User: Which surface of the target does this 94-residue minibinder cover?

The target, an XRE family transcriptional regulator from Desulfatibacillum, or possibly one domain of it: MKKTDPICPGCGASMPLCTKEATIQFRGREITVEVACHVCPDCGLEAGTPEQACTIQAAIAEAYRFQEGMMTGREITETRWSKGLSQEELAEKTGFPLREIQCWEAGAIQSREQDDLLRQILTDESSI

The starting binder: QLEILPAYNPEEKRAFIVVRNSNGDEVEVEILSKSKDGNDYGNIWPFFGELSRYFKRLEEKNVSSKEEIREALQELIDEYEDDSDLPFALKIRQ

The two are predicted to dock like this:
């Protein structure tokens, strides 16, 4: 299934999909992230579908966590998988609500304290 | 069958969401940051994601005309802003 490019609300031009590297400020840090969104060739307006906006949100969170030395959502997922744990089982082992585990893997940013416990549980070979 | 399009003008740091029907009628919801840096690129996209998911509720309302879209959006905005201490205000553009 293919979607047509959106139409710029200001200019009426078709907005092709562009991928670019953006250097942005987020939570007091300078972060470089790859962004895919539609860009108006006439006025430079950037637009994304709701799905693309969620993807951009998640990419920013991943880049921030990587730069700040926290487990990224991908690292949480892959490390959990390597230990054979479901998200529910990780929630049980850490004591965190299942919803929080789900959100962190999807692009929410855990606190430093939450990150420390995640690392401890996910790197501890004596568990399960 | 509504298109929901988060849009950002980087030169003006203006953020808005366009809701468009199959006839091409557009209603714009402008996002007005309450903070100095709130409309910076990295700060706005997380809000776009949340708000876009929320506005998908319009698809359940079977609205089609521009005025129906405006009315439903205003109801959703009122409900959203009533709930919390938000870093943004939402305004339907005339």
């Amino acid at each position: 299934m293919k979607k047509t490019d959106p139409i710029c609300p200001g200019c009426g031009a078709s907005m092709p999909l562009c991928t670019k590297e953006a250097t942005i400020q987020f939570r007091g840090r300078e972060i470089t992230v790859e962004v895919a969104c539609h860009v108006c060739p006439d006025c430079g307006l950037e637009a994304g579908t709701p799905e693309q906006a969620c993807t951009i949100q998640a990419a920013i969170a991943e880049a921030y966590r990587f730069q700040e030395g926290m487990m990224t959502g991908r690292e949480i997922t892959e490390t959990r998988w390597s230990k054979g744990l479901s998200q529910e089982e990780l929630a049980e082992k850490t004591g965190f609500p299942l919803r929080e585990i789900q959100c962190w893997e999807a692009g929410a940013i855990q606190s430093r304290e939450q990150d420390d416990l995640l690392r401890q549980i996910l790197t501890d070979e004596s568990s399960i | 069958q509504l298109e929901i399009l988060p849009a950002y003008n980087p030169e003006e740091k203006r953020a808005f969401i366009v809701v468009r029907n199959s006839n091409g009628d557009e209603v714009e919801v402008e996002i007005l940051s309450k903070s100095k840096d709130g409309n910076d690129y990295g700060n706005i996209w997380p809000f776009f994601g949340e708000l876009s998911r929320y506005f998908k509720r319009l698809e359940e309302k079977n609205v089609s005309s521009k005025e129906e879209i405006r009315e439903a959006l205003q109801e959703l905005i009122d409900e959203y802003e009533d709930d919390s201490d938000l870093p943004f205000a939402l305004k339907i553009r005339q």

Model: It covers the target's strand from Leu45 to Gly48, the helix from Pro50 through Gln57, and neighboring patches around Pro9 and Phe26. The binder's first strand pairs with that strand, while its first helix lies against the target's helix. All structures and effects on binding described here are computed rather than measured.

User: The binder's Arg53, in that first helix, rests against target Cys54. What happens with methionine in place of Arg53?

Model: The modelled interface improves, and this mutant becomes the incumbent, the design that further substitutions build on. Met53 touches both Cys54 and Pro50 of the target, so an uncharged, flexible chain probably suits this nonpolar patch.

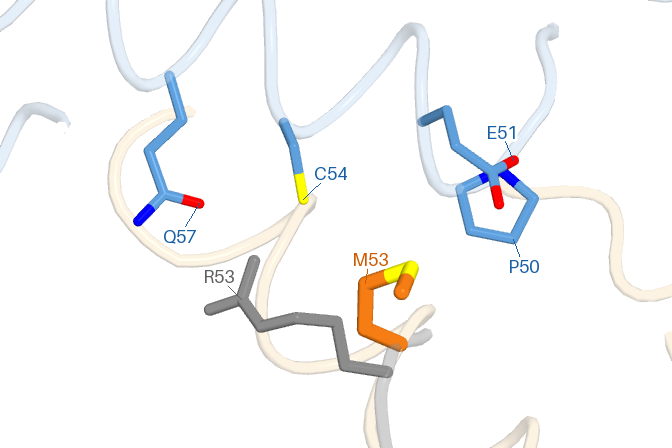
Methionine (orange) in place of Arg53 (gray), with target Pro50, Glu51, Cys54 and Gln57 in blue. Throughout, dashed lines are the polar contacts of just the one model drawn; only those that persist from model to model count as bonds in the text.

User: On the binder's second strand, Arg20 hydrogen-bonds to the backbone of target Ile7. What about valine in its place?

Model: The calculation strongly disfavors it. Valine makes no lasting target contact, presumably because it is short and its side chain cannot donate that bond. Arg20 stays.

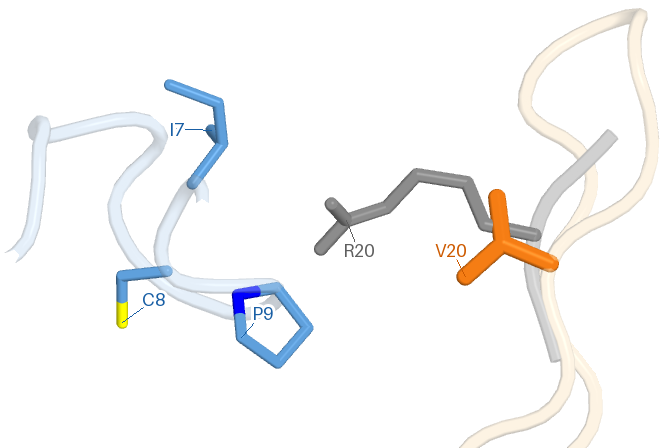
Valine in place of Arg20, with target Ile7, Cys8 and Pro9.

User: And leucine in place of Phe16, which contacts target Leu45 from the same strand?

Model: The result is about even, so Phe16 remains. Leucine loses the contact, suggesting that it contributes little here.

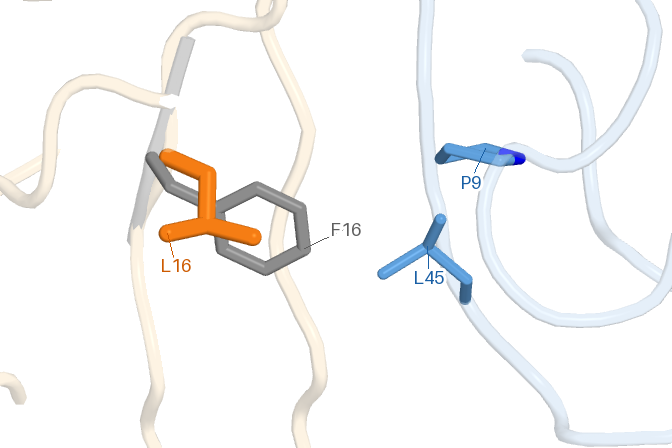
Leucine in place of Phe16, with target Pro9 and Leu45.

User: The binder's first strand sets Leu5 among target Pro6, Pro9, Ala47 and Gly48. How does tyrosine fare in its place?

Model: This mutant is heavily disfavored, and Leu5 is kept. The prediction cannot place the binder reliably, so the new contacts are unknown. The ring may be too large for the space.

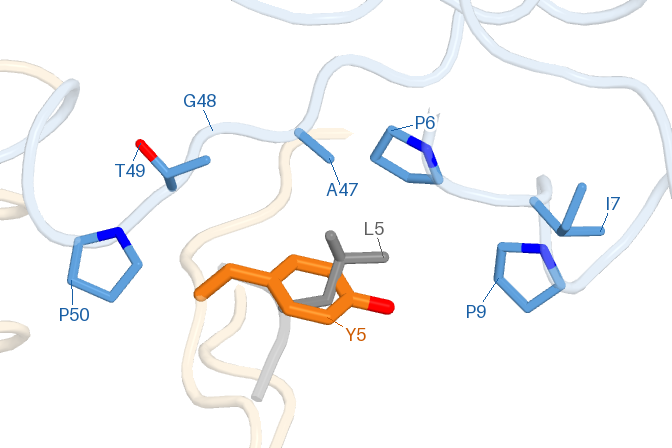
Tyrosine in place of Leu5, with target Pro6, Pro9, Ala47 and Gly48.

User: What of tyrosine in place of Glu50, whose backbone in the binder's helix hydrogen-bonds to target Gln57?

Model: The modelled interface deteriorates, and the incumbent stands. Tyr50 finds no stable partner, and the backbones of binder Pro46 and Gly49 also lose their bonds to target Gln57. The bulky ring may shift how the helix sits.

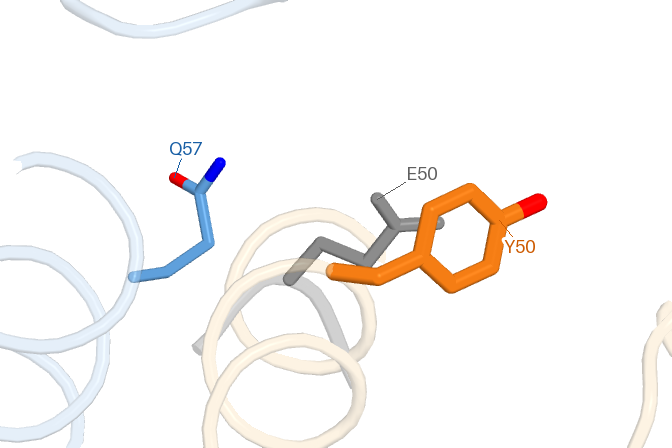
Tyrosine in place of Glu50, with target Gln57.

User: From the binder's third strand, Glu26 leans on target Pro9. Does aspartate in its place matter?

Model: Hardly, by the calculation, so Glu26 stays. The shorter chain only grazes target Pro9, a contact that seems dispensable, and binder Glu50 gains a hydrogen bond to target Gln57.

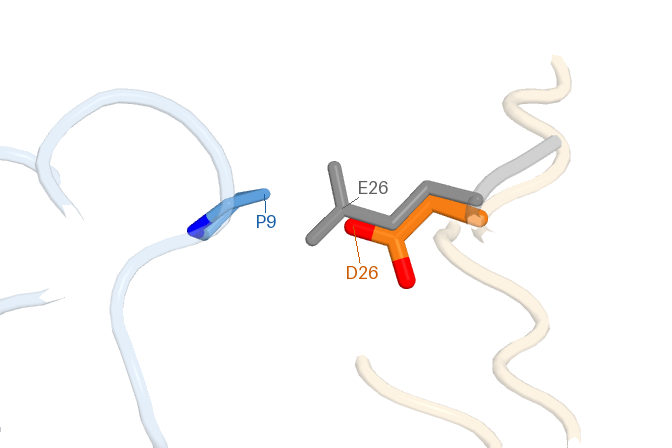
Aspartate in place of Glu26, with target Pro9.

User: Consider lysine in place of Glu3 together with alanine in place of Gly42. Glu3, on the first strand, brushes target Pro6, while Gly42, in the helix, skims target Ile24, Gln25 and Phe26.

Model: The pair is disfavored and dropped. Lys3 has no regular partner, Ala42 presses on target Ile24, and binder Tyr41 loses its hydrogen bond to target Glu46. The added methyl might nudge the helix, but neither substitution can be singled out.

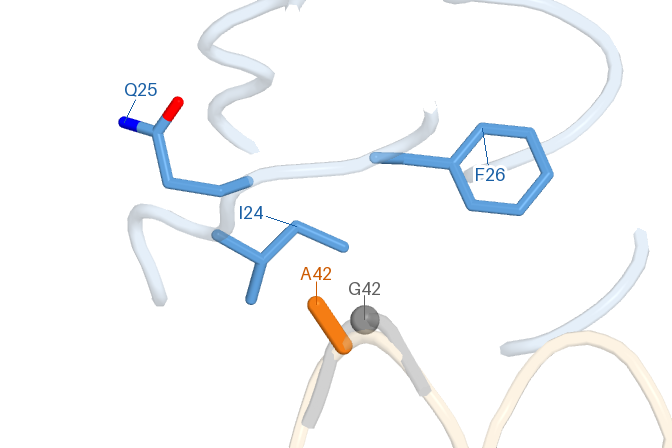
Alanine in place of Gly42, with target Ile24, Gln25 and Phe26.

User: In the binder's helix, Pro46 touches target Phe26, and its backbone bonds to target Gln57. What does tyrosine do in its place?

Model: It is favored by the calculation and joins Met53 in the incumbent. Tyr46 keeps both interactions, lies against target Gln57, Ile60 and Ile109, and hydrogen-bonds to that last residue's backbone. The ring likely fills space that proline leaves empty, with its hydroxyl anchoring the far end.

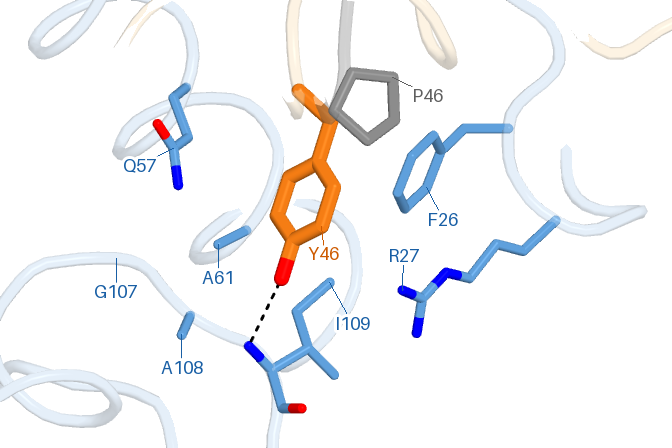
Tyrosine in place of Pro46, with target Phe26, Gln57 and Ile109.

User: How about arginine in place of Tyr8, which pairs backbone to backbone with target Glu46?

Model: The modelled interface deteriorates, so Tyr8 is retained. Arg8 keeps the pairing and forms a salt bridge with target Glu46, but sits near the target's like-charged Lys20. Binder Tyr41 also loses its bond to target Glu46 and its contact with target Ile24. Repulsion and competition for the glutamate may outweigh the bridge.

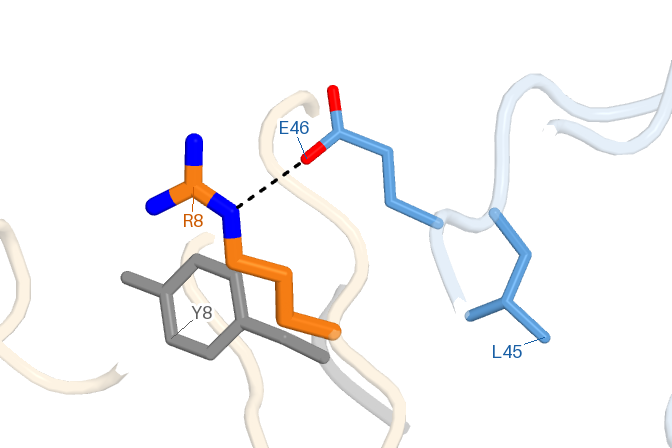
Arginine in place of Tyr8, with target Leu45 and Glu46.

User: Take methionine in place of Pro6 plus glutamine in place of Glu50. The binder's Pro6 pairs with the backbone of target Gly48 and contacts both it and target Thr49; Glu50 has its backbone bond to target Gln57.

Model: Together they are favored, and both enter the incumbent. Met6 keeps the strand pairing, while Gln50 only brushes target Gln57. Binder Tyr46 loses its bond to target Gln57 and its contact with target Ile60, and binder Arg20 no longer rests on target Ile7. These contacts do not explain the gain, and the credit cannot be divided.

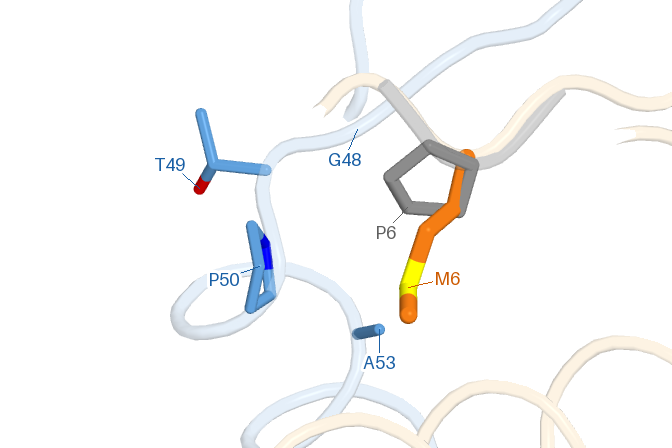
Methionine in place of Pro6, with target Gly48, Thr49, Pro50 and Ala53.

User: Farther along the binder's helix, Glu59 just reaches target Pro50. What follows from leucine in its place?

Model: The calculation has no real preference, so Glu59 stays. Contacts shift elsewhere, but Leu59 holds none itself, apparently lying too far out.

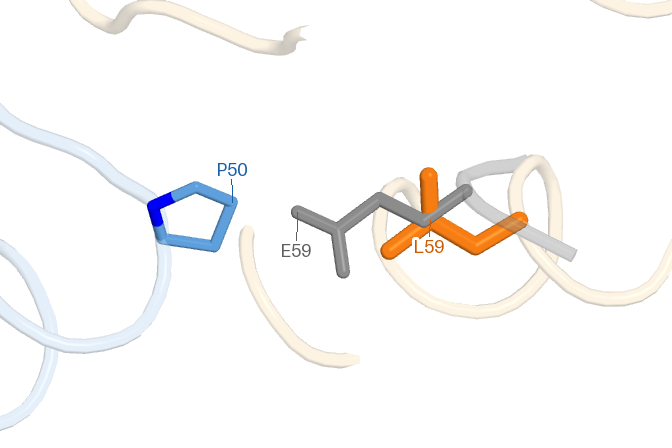
Leucine in place of Glu59, with target Pro50.

User: And glutamine in place of that same Glu59?

Model: The modelled interface is much the same, as the incumbent remains in place. Gln59 skims target Pro50 and Glu51, consistent with a peripheral position.

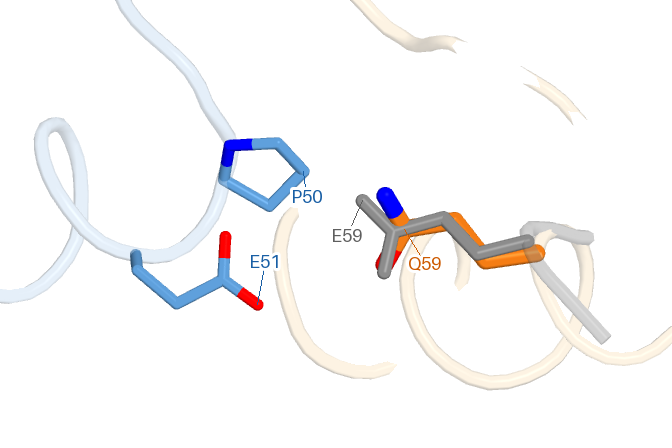
Glutamine in place of Glu59, with target Pro50 and Glu51.

User: The binder's helical Asn43 lightly touches target Phe26 and Arg27. What about glutamate in its place?

Model: This mutant comes out level and is not adopted. Glu43 contacts target Phe26 and forms a salt bridge with target Arg27, but pairing the charges may only repay the cost of shedding their water.

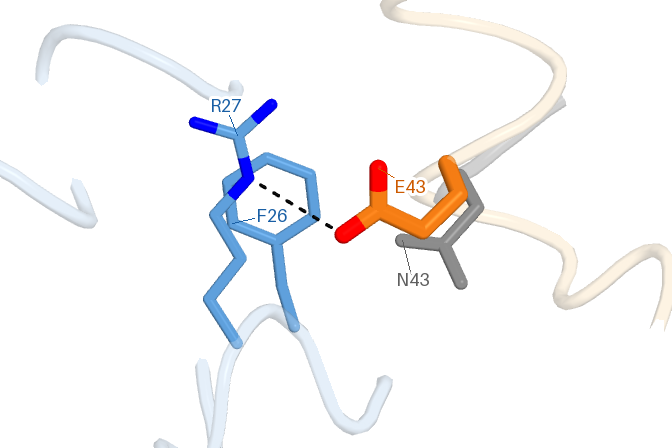
Glutamate in place of Asn43, with target Phe26 and Arg27.

User: What about arginine in place of Lys91, on the binder's fourth strand, with no persistent target contact?

Model: It is neither favored nor disfavored, and Lys91 stays. Arginine also lacks a partner, probably being too distant.

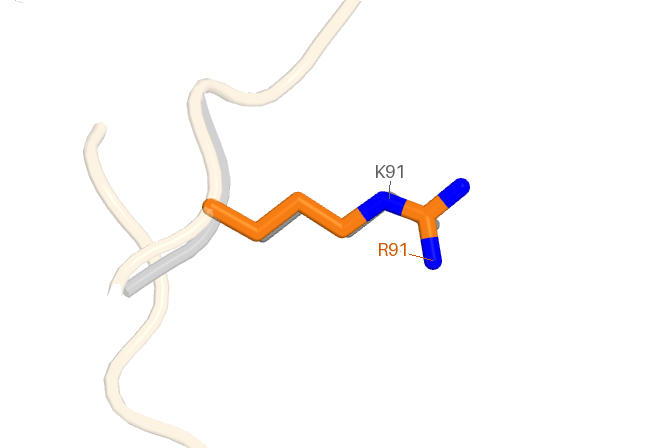
Arginine in place of Lys91, with no target residue near enough to draw.

User: Suppose glutamate in place of Asn43, beside target Phe26 and Arg27, comes with alanine in place of Ser52, a helix residue resting on target Pro50?

Model: The modelled interface holds about steady, and neither is kept. The salt bridge to target Arg27 reappears and Ala52 still meets target Pro50, while binder Leu5 loses contact with target Ala47 and Gly48. Either small side chain seems acceptable at position 52.

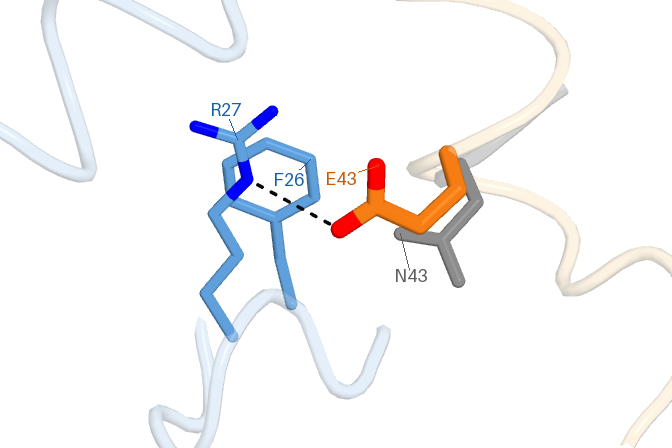
Glutamate in place of Asn43 in the double mutant, with target Phe26 and Arg27.

User: And glutamate in place of Asp25, a third-strand residue without a lasting target contact?

Model: The calculation sees little difference, so Asp25 remains. Glu25 likewise engages nothing, which probably explains the tie, although binder Leu5 again loses target Ala47 and Gly48.

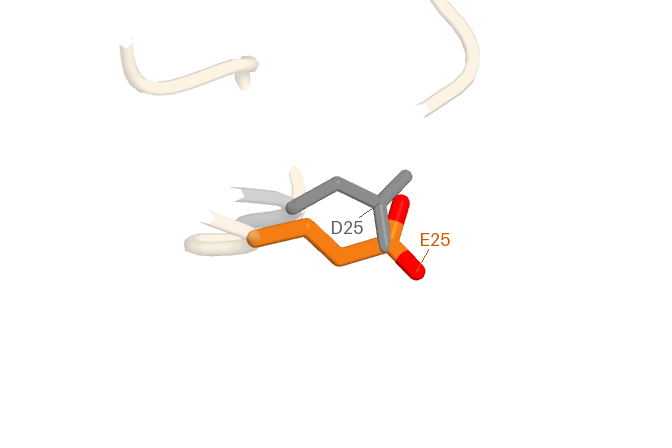
Glutamate in place of Asp25, with no target residue near enough to draw.

User: Which design comes out best overall?

Model: The incumbent carrying Met6, Tyr46, Gln50 and Met53. It is strongly favored over the start, and its interface is predicted with confidence.

Its sequence: QLEILMAYNPEEKRAFIVVRNSNGDEVEVEILSKSKDGNDYGNIWYFFGQLSMYFKRLEEKNVSSKEEIREALQELIDEYEDDSDLPFALKIRQ

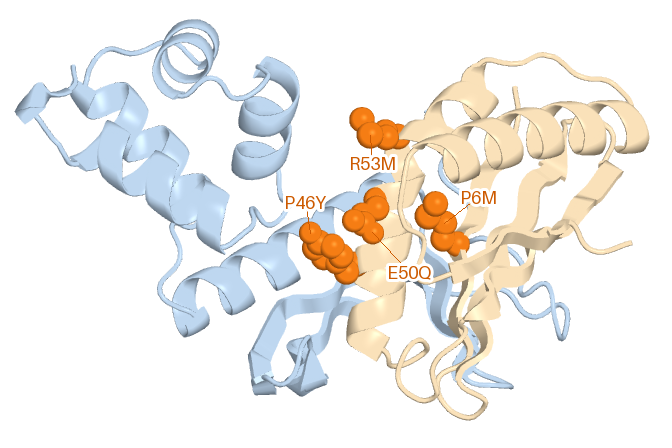
The final complex, with the target pale blue, the binder pale orange and the changed side chains as orange spheres.

User: What does this target want from a binder?

Model: The predictions favor a strand whose positions 6 and 8 pair with the backbone of target Gly48 and Glu46, supported by leucine at 5 and arginine at 20, near target Ile7. On the binder's helix, aromatics carry much of the contact: Tyr41 bonds to target Glu46, Trp45 covers target Ala53 and Ile56, and Tyr46 spans target Phe26 and Ile109, though only Tyr46 is tested by substitution. Nonpolar methionine is preferred to arginine at 53, and Met6 and Gln50 are favored as a pair.

The predictions argue against tyrosine at binder positions 5 or 50, valine at 20, arginine at 8, and Lys3 combined with Ala42. A salt bridge to target Arg27, or changes at the rim and beyond, bring no clear computed gain.